Researcher: This site on the bacillithiol system redox-active protein YtxJ, from Bacteroidota, mixes charges of both signs with nonpolar side chains. A binder has to cover the greasy parts without stranding a charge away from water.

The target sequence is: MGWFSTNNKSSFNWLVIQDDLSYGEAIQKSYEEKVLIFKHSTRCSISSMALNRIESNEPAQIKACYYLDLIKYRSISNKIEVDFQVKHESPQVLVIENGKCIYHTSHNDISWSKIP

The starting antibody Fv is: VH: QVQLVQSGAEVKKPGSSVKVSCKASGGTSNDYFLSWVRQAPGQGLEYLGEVDSYDGQINYNKKFKGRVTITADKSTSTAYMELSSLRSEDTAVYYCAREDLPDNGSDNFPEYWGQGTMVTVSS VL: DVVMTQSPLSLPVTLGQPASISCRSSQSLFDRFDNGFLNWFQQRPGQSPRRLIYKVSIRDSGVPDRFSGSGSGTDFTLKISRVEAEDVGVYYCMQSKSNPFTFGQGTKLEIK

Modelled complex:
Amino acid sequence: MGWFSTNNKSSFNWLVIQDDLSYGEAIQKSYEEKVLIFKHSTRCSISSMALNRIESNEPAQIKACYYLDLIKYRSISNKIEVDFQVKHESPQVLVIENGKCIYHTSHNDISWSKIP
Amino acid sequence: QVQLVQSGAEVKKPGSSVKVSCKASGGTSNDYFLSWVRQAPGQGLEYLGEVDSYDGQINYNKKFKGRVTITADKSTSTAYMELSSLRSEDTAVYYCAREDLPDNGSDNFPEYWGQGTMVTVSS
Amino acid sequence: DVVMTQSPLSLPVTLGQPASISCRSSQSLFDRFDNGFLNWFQQRPGQSPRRLIYKVSIRDSGVPDRFSGSGSGTDFTLKISRVEAEDVGVYYCMQSKSNPFTFGQGTKLEIK
Repeated sequence: MGWFSTNNKSSFNWLVIQDDLSYGEAIQKSYEEKVLIFKHSTRCSISSMALNRIESNEPAQIKACYYLDLIKYRSISNKIEVDFQVKHESPQVLVIENGKCIYHTSHNDISWSKIP
Repeated sequence: QVQLVQSGAEVKKPGSSVKVSCKASGGTSNDYFLSWVRQAPGQGLEYLGEVDSYDGQINYNKKFKGRVTITADKSTSTAYMELSSLRSEDTAVYYCAREDLPDNGSDNFPEYWGQGTMVTVSS
Repeated sequence: DVVMTQSPLSLPVTLGQPASISCRSSQSLFDRFDNGFLNWFQQRPGQSPRRLIYKVSIRDSGVPDRFSGSGSGTDFTLKISRVEAEDVGVYYCMQSKSNPFTFGQGTKLEIK
């Protein structure tokens, strides 16, 4: 039984956080418009399902959506926890406005219906 | 260098449980995955699950859901895998493996394996 | 579960000659950023497995440069440019993109 595995690349446009510079850019962007940060675990099926749920719709609510590979970039994941005083969870979404976290959620609660 | 030393071989009866330990020494990283993999005699490798040292999250192979419990004791640097409701098909060598994660997105992921623990399930 | 299919399952090779092992996955092993999650392991007789290659093509520390990995999509290859006596053993591919991680059946490399 054969089937082509199409790459699950979404038309959804992620901005990537991979260093202190790109993290800082996400925070600066939050002073212009709301920013979403998705902390993704590449080893976790719950995280993959949550990521797919977010990607399945156009990001009408929040246009600046940032992706963090929390396995590869642990130091940035730690920095987010300290900077916003939000306990780390995997997966996790944070909404940042004017440099402050105004909403966060995790695991199966990650969906556009719950994001302000 | 990390060394992984596992507990000794076990002979078990069907329906019982086995708990295999994996003690780590010599490591400098606090950020790692510790996995359990088994190999039935003359067969290939089968993943059981892993624990992320960062947040304690455990990812189980759903084939073993309800029968495998993975735990860790940071104070003794020892991880455990317990398999319950044993059957003859569970006869295998059980390995622990550890993958240390580098800081800041480096692509260097050192990996270490324990020596294996033979578990024989026999009436 | 992602099914990993290796070929050949048995690979007799003359010392000093090249060897090539194929691995095919039932799904793409690349994420939306083109990172590949395919790994190669070697198990010498009577020993624990040892990872040779991760992320498709990156050799682990201490792995001789005669080992190389390549691939795209669902098709992957491990090559040994010149087989040596110590290369005898079973070779496994493993995908680490989707939980549960799964192995191929193994390819037994023998010196003929």

Modeller: Every structure and outcome here is a computed prediction, not an assay result. Numbering runs sequentially along each chain. Binder residues carry VH or VL, and unlabelled ones are the target's. Each candidate is compared with the template, the best design so far.

Researcher: VH Glu99, in CDR-H3, forms a salt bridge with target Arg43. What does VH Glu99Tyr do?

Modeller: It is predicted to be neutral, so the template stays. The tyrosine finds no lasting contact, and VH Tyr54 loses its hydrogen bond to Ser77. The bridge may be dispensable because VH Glu50 also pairs with Arg43.

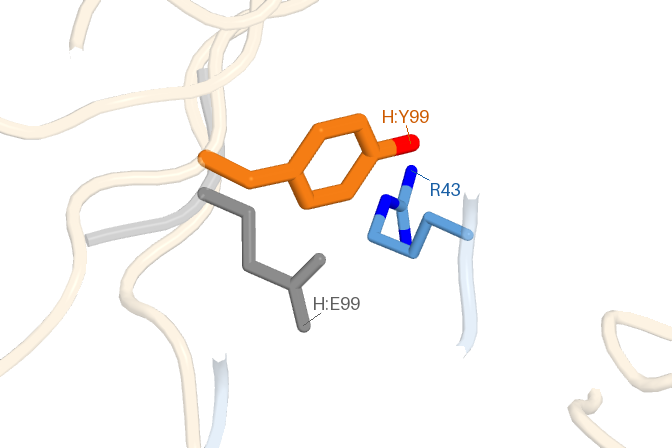
VH Glu99Tyr beside Arg43, with the old side chain gray, the new one orange and the target blue. Only one of the repeated predictions is pictured each time, with dashes for its possible hydrogen bonds; the text follows the consensus of the predictions, so the two can differ.

Researcher: VH Phe33 in CDR-H1 rests against Arg43 and Ile71, while VH Asp55 in CDR-H2 touches and hydrogen-bonds to His88. What about VH Phe33Asp with VH Asp55Ser?

Modeller: That brings a large predicted loss, with no reliable binding arrangement. Removing nonpolar cover may hurt, but neither swap can be blamed alone.

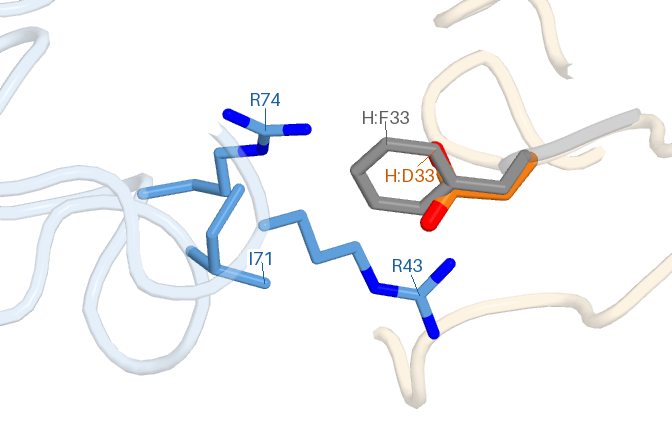
VH Phe33Asp overlaid on the template's pose, near Arg43, Ile71 and Arg74.

Researcher: In CDR-H2, VH Asp52 pairs with Arg74. VH Tyr54 lies against Arg74, Asn78 and His88, hydrogen-bonding to Ser77 and Asn78. How do VH Asp52Met and VH Tyr54Leu fare together?

Modeller: They are predicted to be deleterious. The candidate's placement is uncertain, so losing the tyrosine's ring and hydroxyl is only a possible cause.

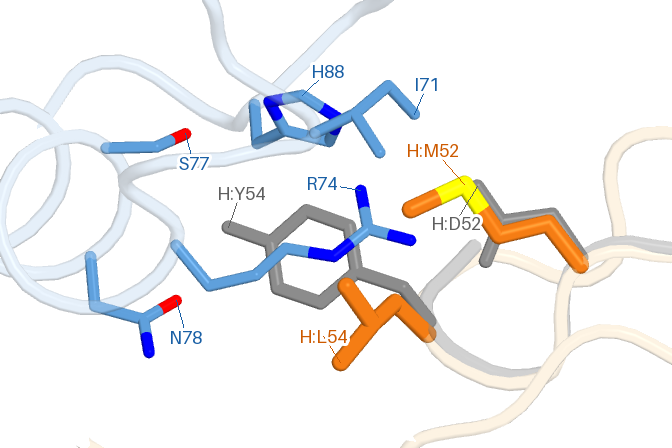
VH Asp52Met and VH Tyr54Leu overlaid on the template's pose, near Arg74, Asn78 and His88.

Researcher: VH Gln57 in CDR-H2 hydrogen-bonds to the backbone of Ser90. And VH Gln57Phe?

Modeller: The predicted loss is large, and no dependable complex emerges. A phenyl ring cannot supply that bond and may be too bulky here.

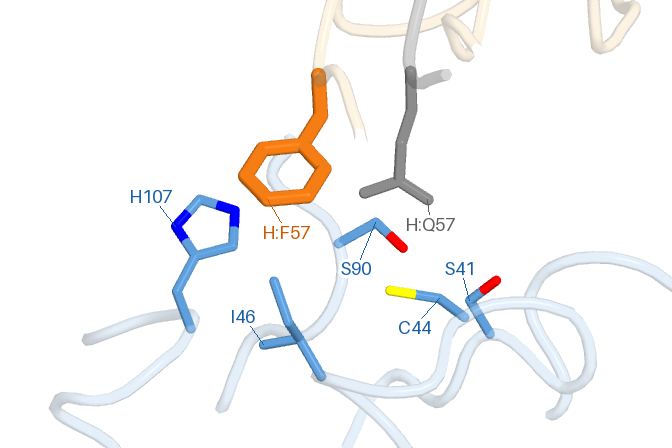
VH Gln57Phe with Ser41, Cys44 and Ser90.

Researcher: VL Gln27 in CDR-L1 has no stable target contact. What happens with VL Gln27Tyr?

Modeller: The prediction is neutral. Tyrosine also stays unengaged, which probably explains it, although VL Arg32 loses its packing against Leu51 and Glu55.

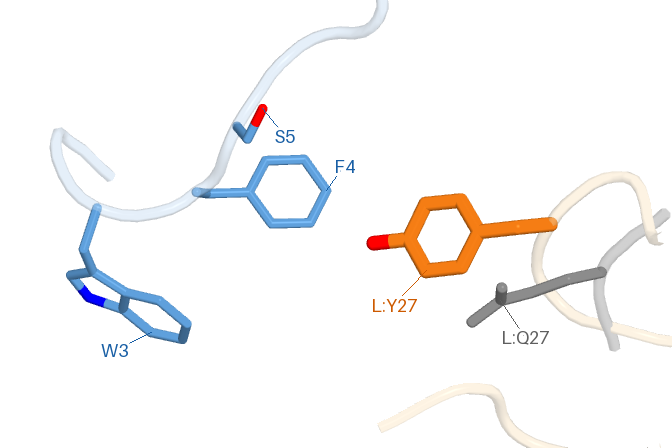
VL Gln27Tyr with Trp3, Phe4 and Ser5.

Researcher: What of VH Asp55Leu, replacing the hydrogen-bond partner of His88?

Modeller: It is predicted to be neutral and is not kept. Leucine nestles against Leu70, His88 and Ser90, so added packing plausibly offsets the missing bond.

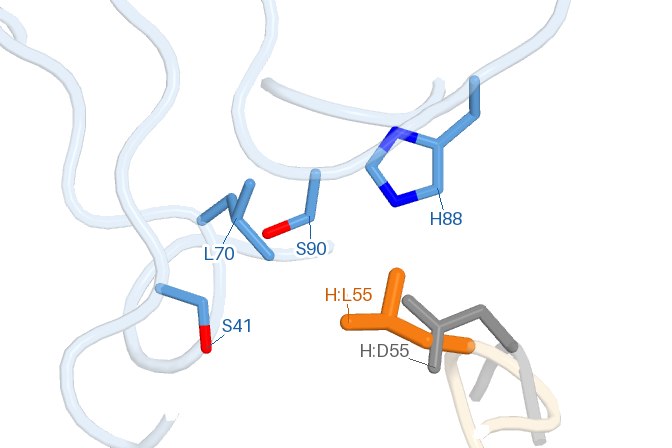
VH Asp55Leu among Leu70, His88 and Ser90.

Researcher: VL Asn35 in CDR-L1 holds no persistent contact. How does VL Asn35Arg do?

Modeller: It yields a predicted gain and becomes the template. Arginine hydrogen-bonds to Tyr67 and forms a salt bridge with Asp69. Elsewhere, VH Gln57 gains a hydrogen bond to Ser90, and VH Asp107 loses its bridge to Lys72. The long, positive side chain likely reaches partners that asparagine cannot.

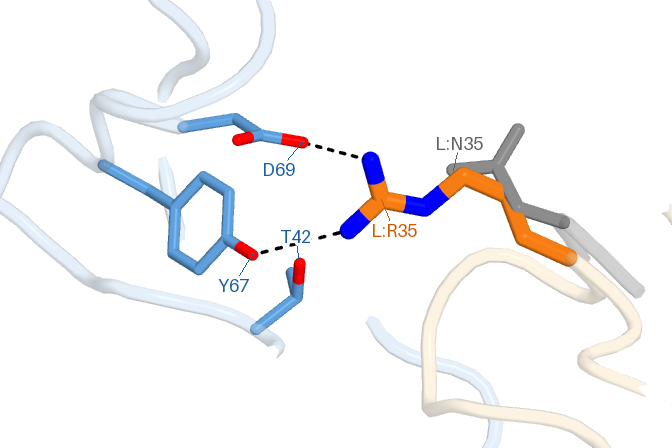
VL Asn35Arg with Thr42, Tyr67 and Asp69.

Researcher: Consider VH Asp52Leu with VH Asp103Glu. The former aspartate pairs with Arg74, and the latter, in CDR-H3, has no regular partner.

Modeller: The pair is predicted to be beneficial, and both carry forward. Leucine only grazes Ile71, and glutamate only grazes Arg74. However, the backbones of VH Leu101 and VH Pro102 now hydrogen-bond to Arg74, and VH Gln57 bonds to Ser41. CDR-H3 may settle better around Arg74, though neither swap earns separate credit.

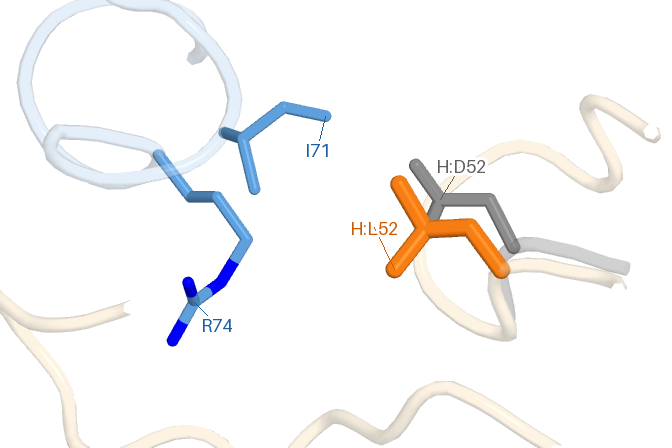
VH Asp52Leu beside Ile71 and Arg74.

Researcher: VH Asp55 bonds to His88, and VH Ser106 in CDR-H3 brushes Lys72. What about VH Asp55Asn plus VH Ser106Trp?

Modeller: This candidate is predicted to be strongly deleterious. Asparagine scarcely meets His88, tryptophan finds no steady partner, and the bond from VH Gln57 to Ser41 disappears. A looser hold on His88 or the tryptophan's bulk could be responsible.

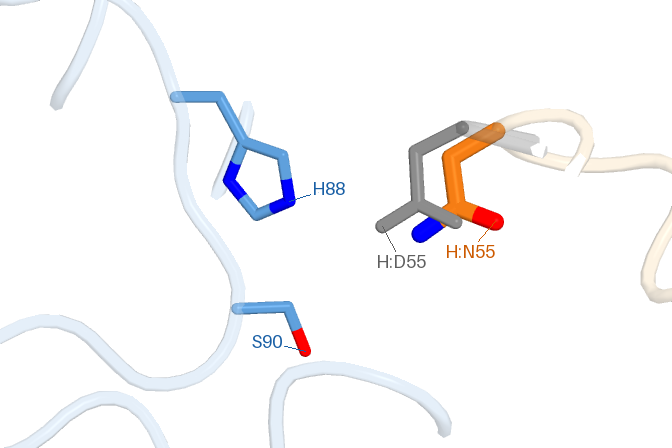
VH Asp55Asn beside His88 and Ser90.

Researcher: And VH Phe33Gln, where the ring covers Arg43 and Ile71?

Modeller: A large predicted loss follows. Glutamine touches and hydrogen-bonds to Arg43 but leaves Ile71. VH Leu52 gains packing on Ile71 and VH Tyr54 on Leu70, while VH Gln57 lets go of Ser41. Burying a polar amide may cost more than its bond repays.

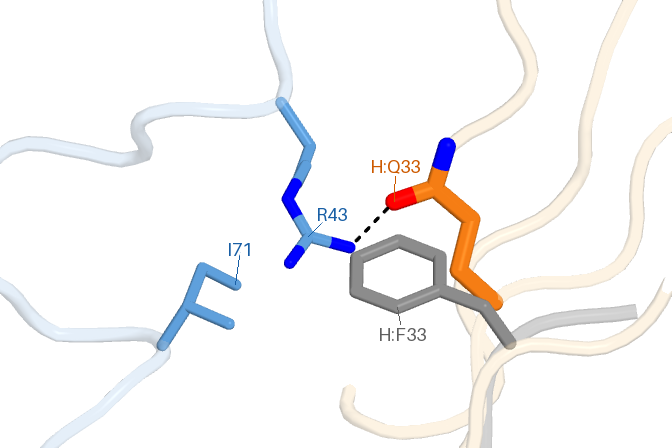
VH Phe33Gln with Arg43 and Ile71.

Researcher: What does VH Phe33Ile do to those same two contacts?

Modeller: It is predicted to be beneficial and joins the template. Isoleucine keeps the Arg43 contact, VH Glu50 now packs there too, and VH Leu52 presses on Ile71. VH Glu99 loses its Arg43 bridge, and VH Gln57 its Ser41 bond. A smaller side chain that remains nonpolar seems to let its neighbours close in.

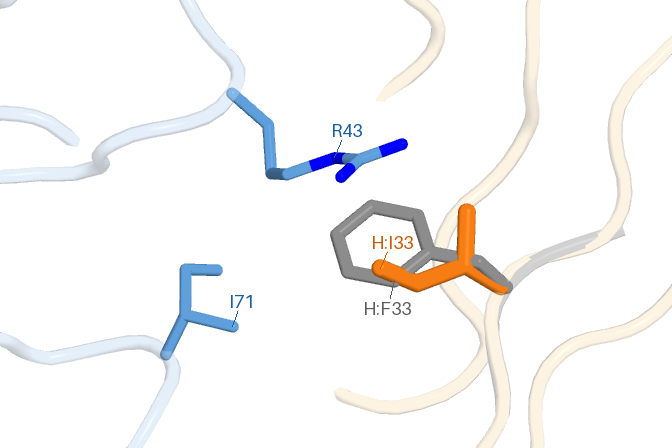
VH Phe33Ile with Arg43 and Ile71.

Researcher: VH Glu50 in CDR-H2 lies against Arg43 and forms a salt bridge with it. What about VH Glu50Gln?

Modeller: The swap is predicted to be severely deleterious, leaving no trustworthy pose. Glutamine has nearly the same shape, so the missing charge is the likely cause, especially with VH Glu99 no longer paired.

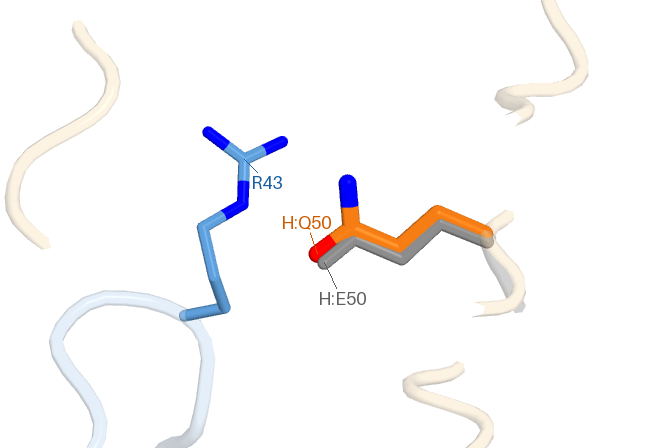
VH Glu50Gln overlaid on the template's pose, beside Arg43.

Researcher: How does VH Asp55Phe fare at the His88 contact?

Modeller: It gives a predicted loss. The ring contacts Leu70, Arg74, Ser77 and His88, but VH Tyr54 loses both hydrogen bonds and its packing on Asn78. Unlike leucine, phenylalanine appears to displace its neighbour.

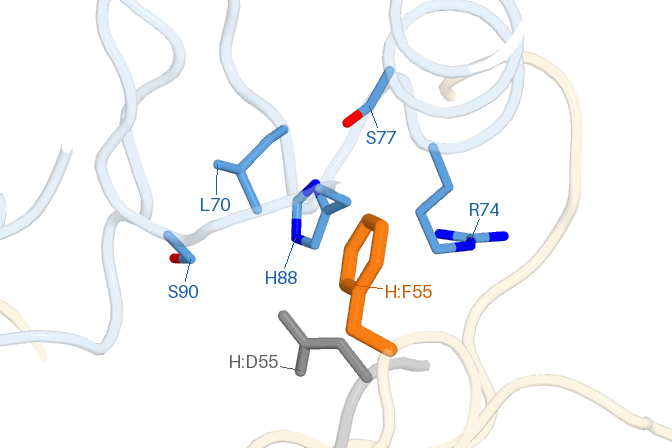
VH Asp55Phe among Leu70, Arg74, Ser77 and His88.

Researcher: VH Asn104 in CDR-H3 now only skims Ser75. And VH Asn104Thr?

Modeller: That is predicted to be neutral. Threonine makes no consistent contact, and there is probably little to lose.

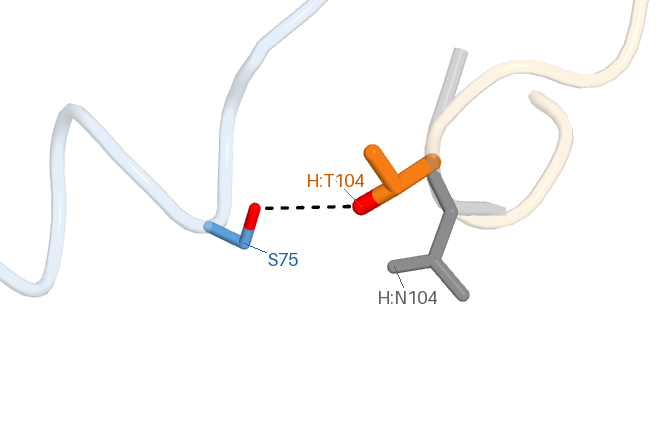
VH Asn104Thr near Ser75.

Researcher: VH Asn108, also in CDR-H3, lacks a stable target partner. What does VH Asn108Asp change?

Modeller: The predicted effect is neutral. Aspartate lacks one too, and its charge is presumably too distant to matter.

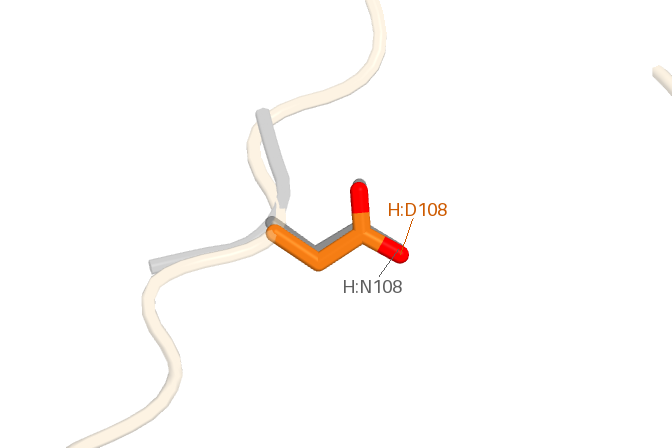
VH Asn108Asp, with no target residue near enough to draw.

Researcher: VH Asp31 in CDR-H1 packs and pairs with Arg74, and VL Asn99 in CDR-L3 hydrogen-bonds to the backbone of Arg43. What about VH Asp31Trp with VL Asn99Trp?

Modeller: Together they cause a large predicted loss. VH Trp31 touches Arg74 without a salt bridge, and VL Trp99 holds no firm contact. VH Glu50 loses its Arg43 packing, although VH Glu99 regains its bridge and VH Tyr54 reaches Leu70. Trading two polar contacts for bulk probably hurts, in unknown shares.

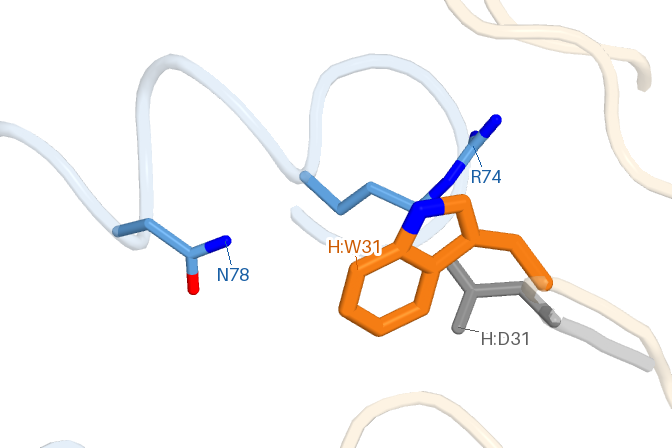
VH Asp31Trp beside Arg74 and Asn78.

Researcher: Which design comes out best overall?

Modeller: The one carrying VL Asn35Arg, VH Asp52Leu, VH Asp103Glu and VH Phe33Ile. It shows a large predicted gain over the start, with a confidently modelled interface.

Its sequence is: VH: QVQLVQSGAEVKKPGSSVKVSCKASGGTSNDYILSWVRQAPGQGLEYLGEVLSYDGQINYNKKFKGRVTITADKSTSTAYMELSSLRSEDTAVYYCAREDLPENGSDNFPEYWGQGTMVTVSS VL: DVVMTQSPLSLPVTLGQPASISCRSSQSLFDRFDRGFLNWFQQRPGQSPRRLIYKVSIRDSGVPDRFSGSGSGTDFTLKISRVEAEDVGVYYCMQSKSNPFTFGQGTKLEIK

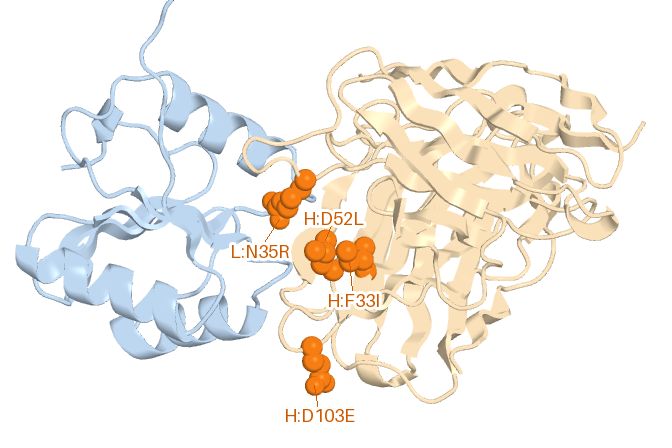
The whole final complex, with the target pale blue, the binder pale orange and the changed side chains as orange spheres.

Researcher: What does this target want from a binder?

Modeller: Around Arg43, the predictions favor a negative charge at VH 50 and a compact nonpolar residue at VH 33. They also favor arginine at VL 35, reaching Tyr67 and Asp69. Arg74 is held by VH Asp31 and the CDR-H3 backbone, with VH Leu52 covering Ile71 and VH Tyr54 bonding to Ser77 and Asn78, though those three positions are changed only in paired swaps. VL Arg32 and VL Phe33 add contacts around Glu55 and Tyr67, but their importance is untested.

The predictions argue against neutralizing VH Glu50, making VH 33 polar, or putting phenylalanine at VH 55 or VH 57. Aspartate or leucine suits VH 55, and glutamine suits VH 57. Single swaps that stay out of contact offer little, and extra packing seems a poor trade when it breaks a neighbour's hydrogen bonds.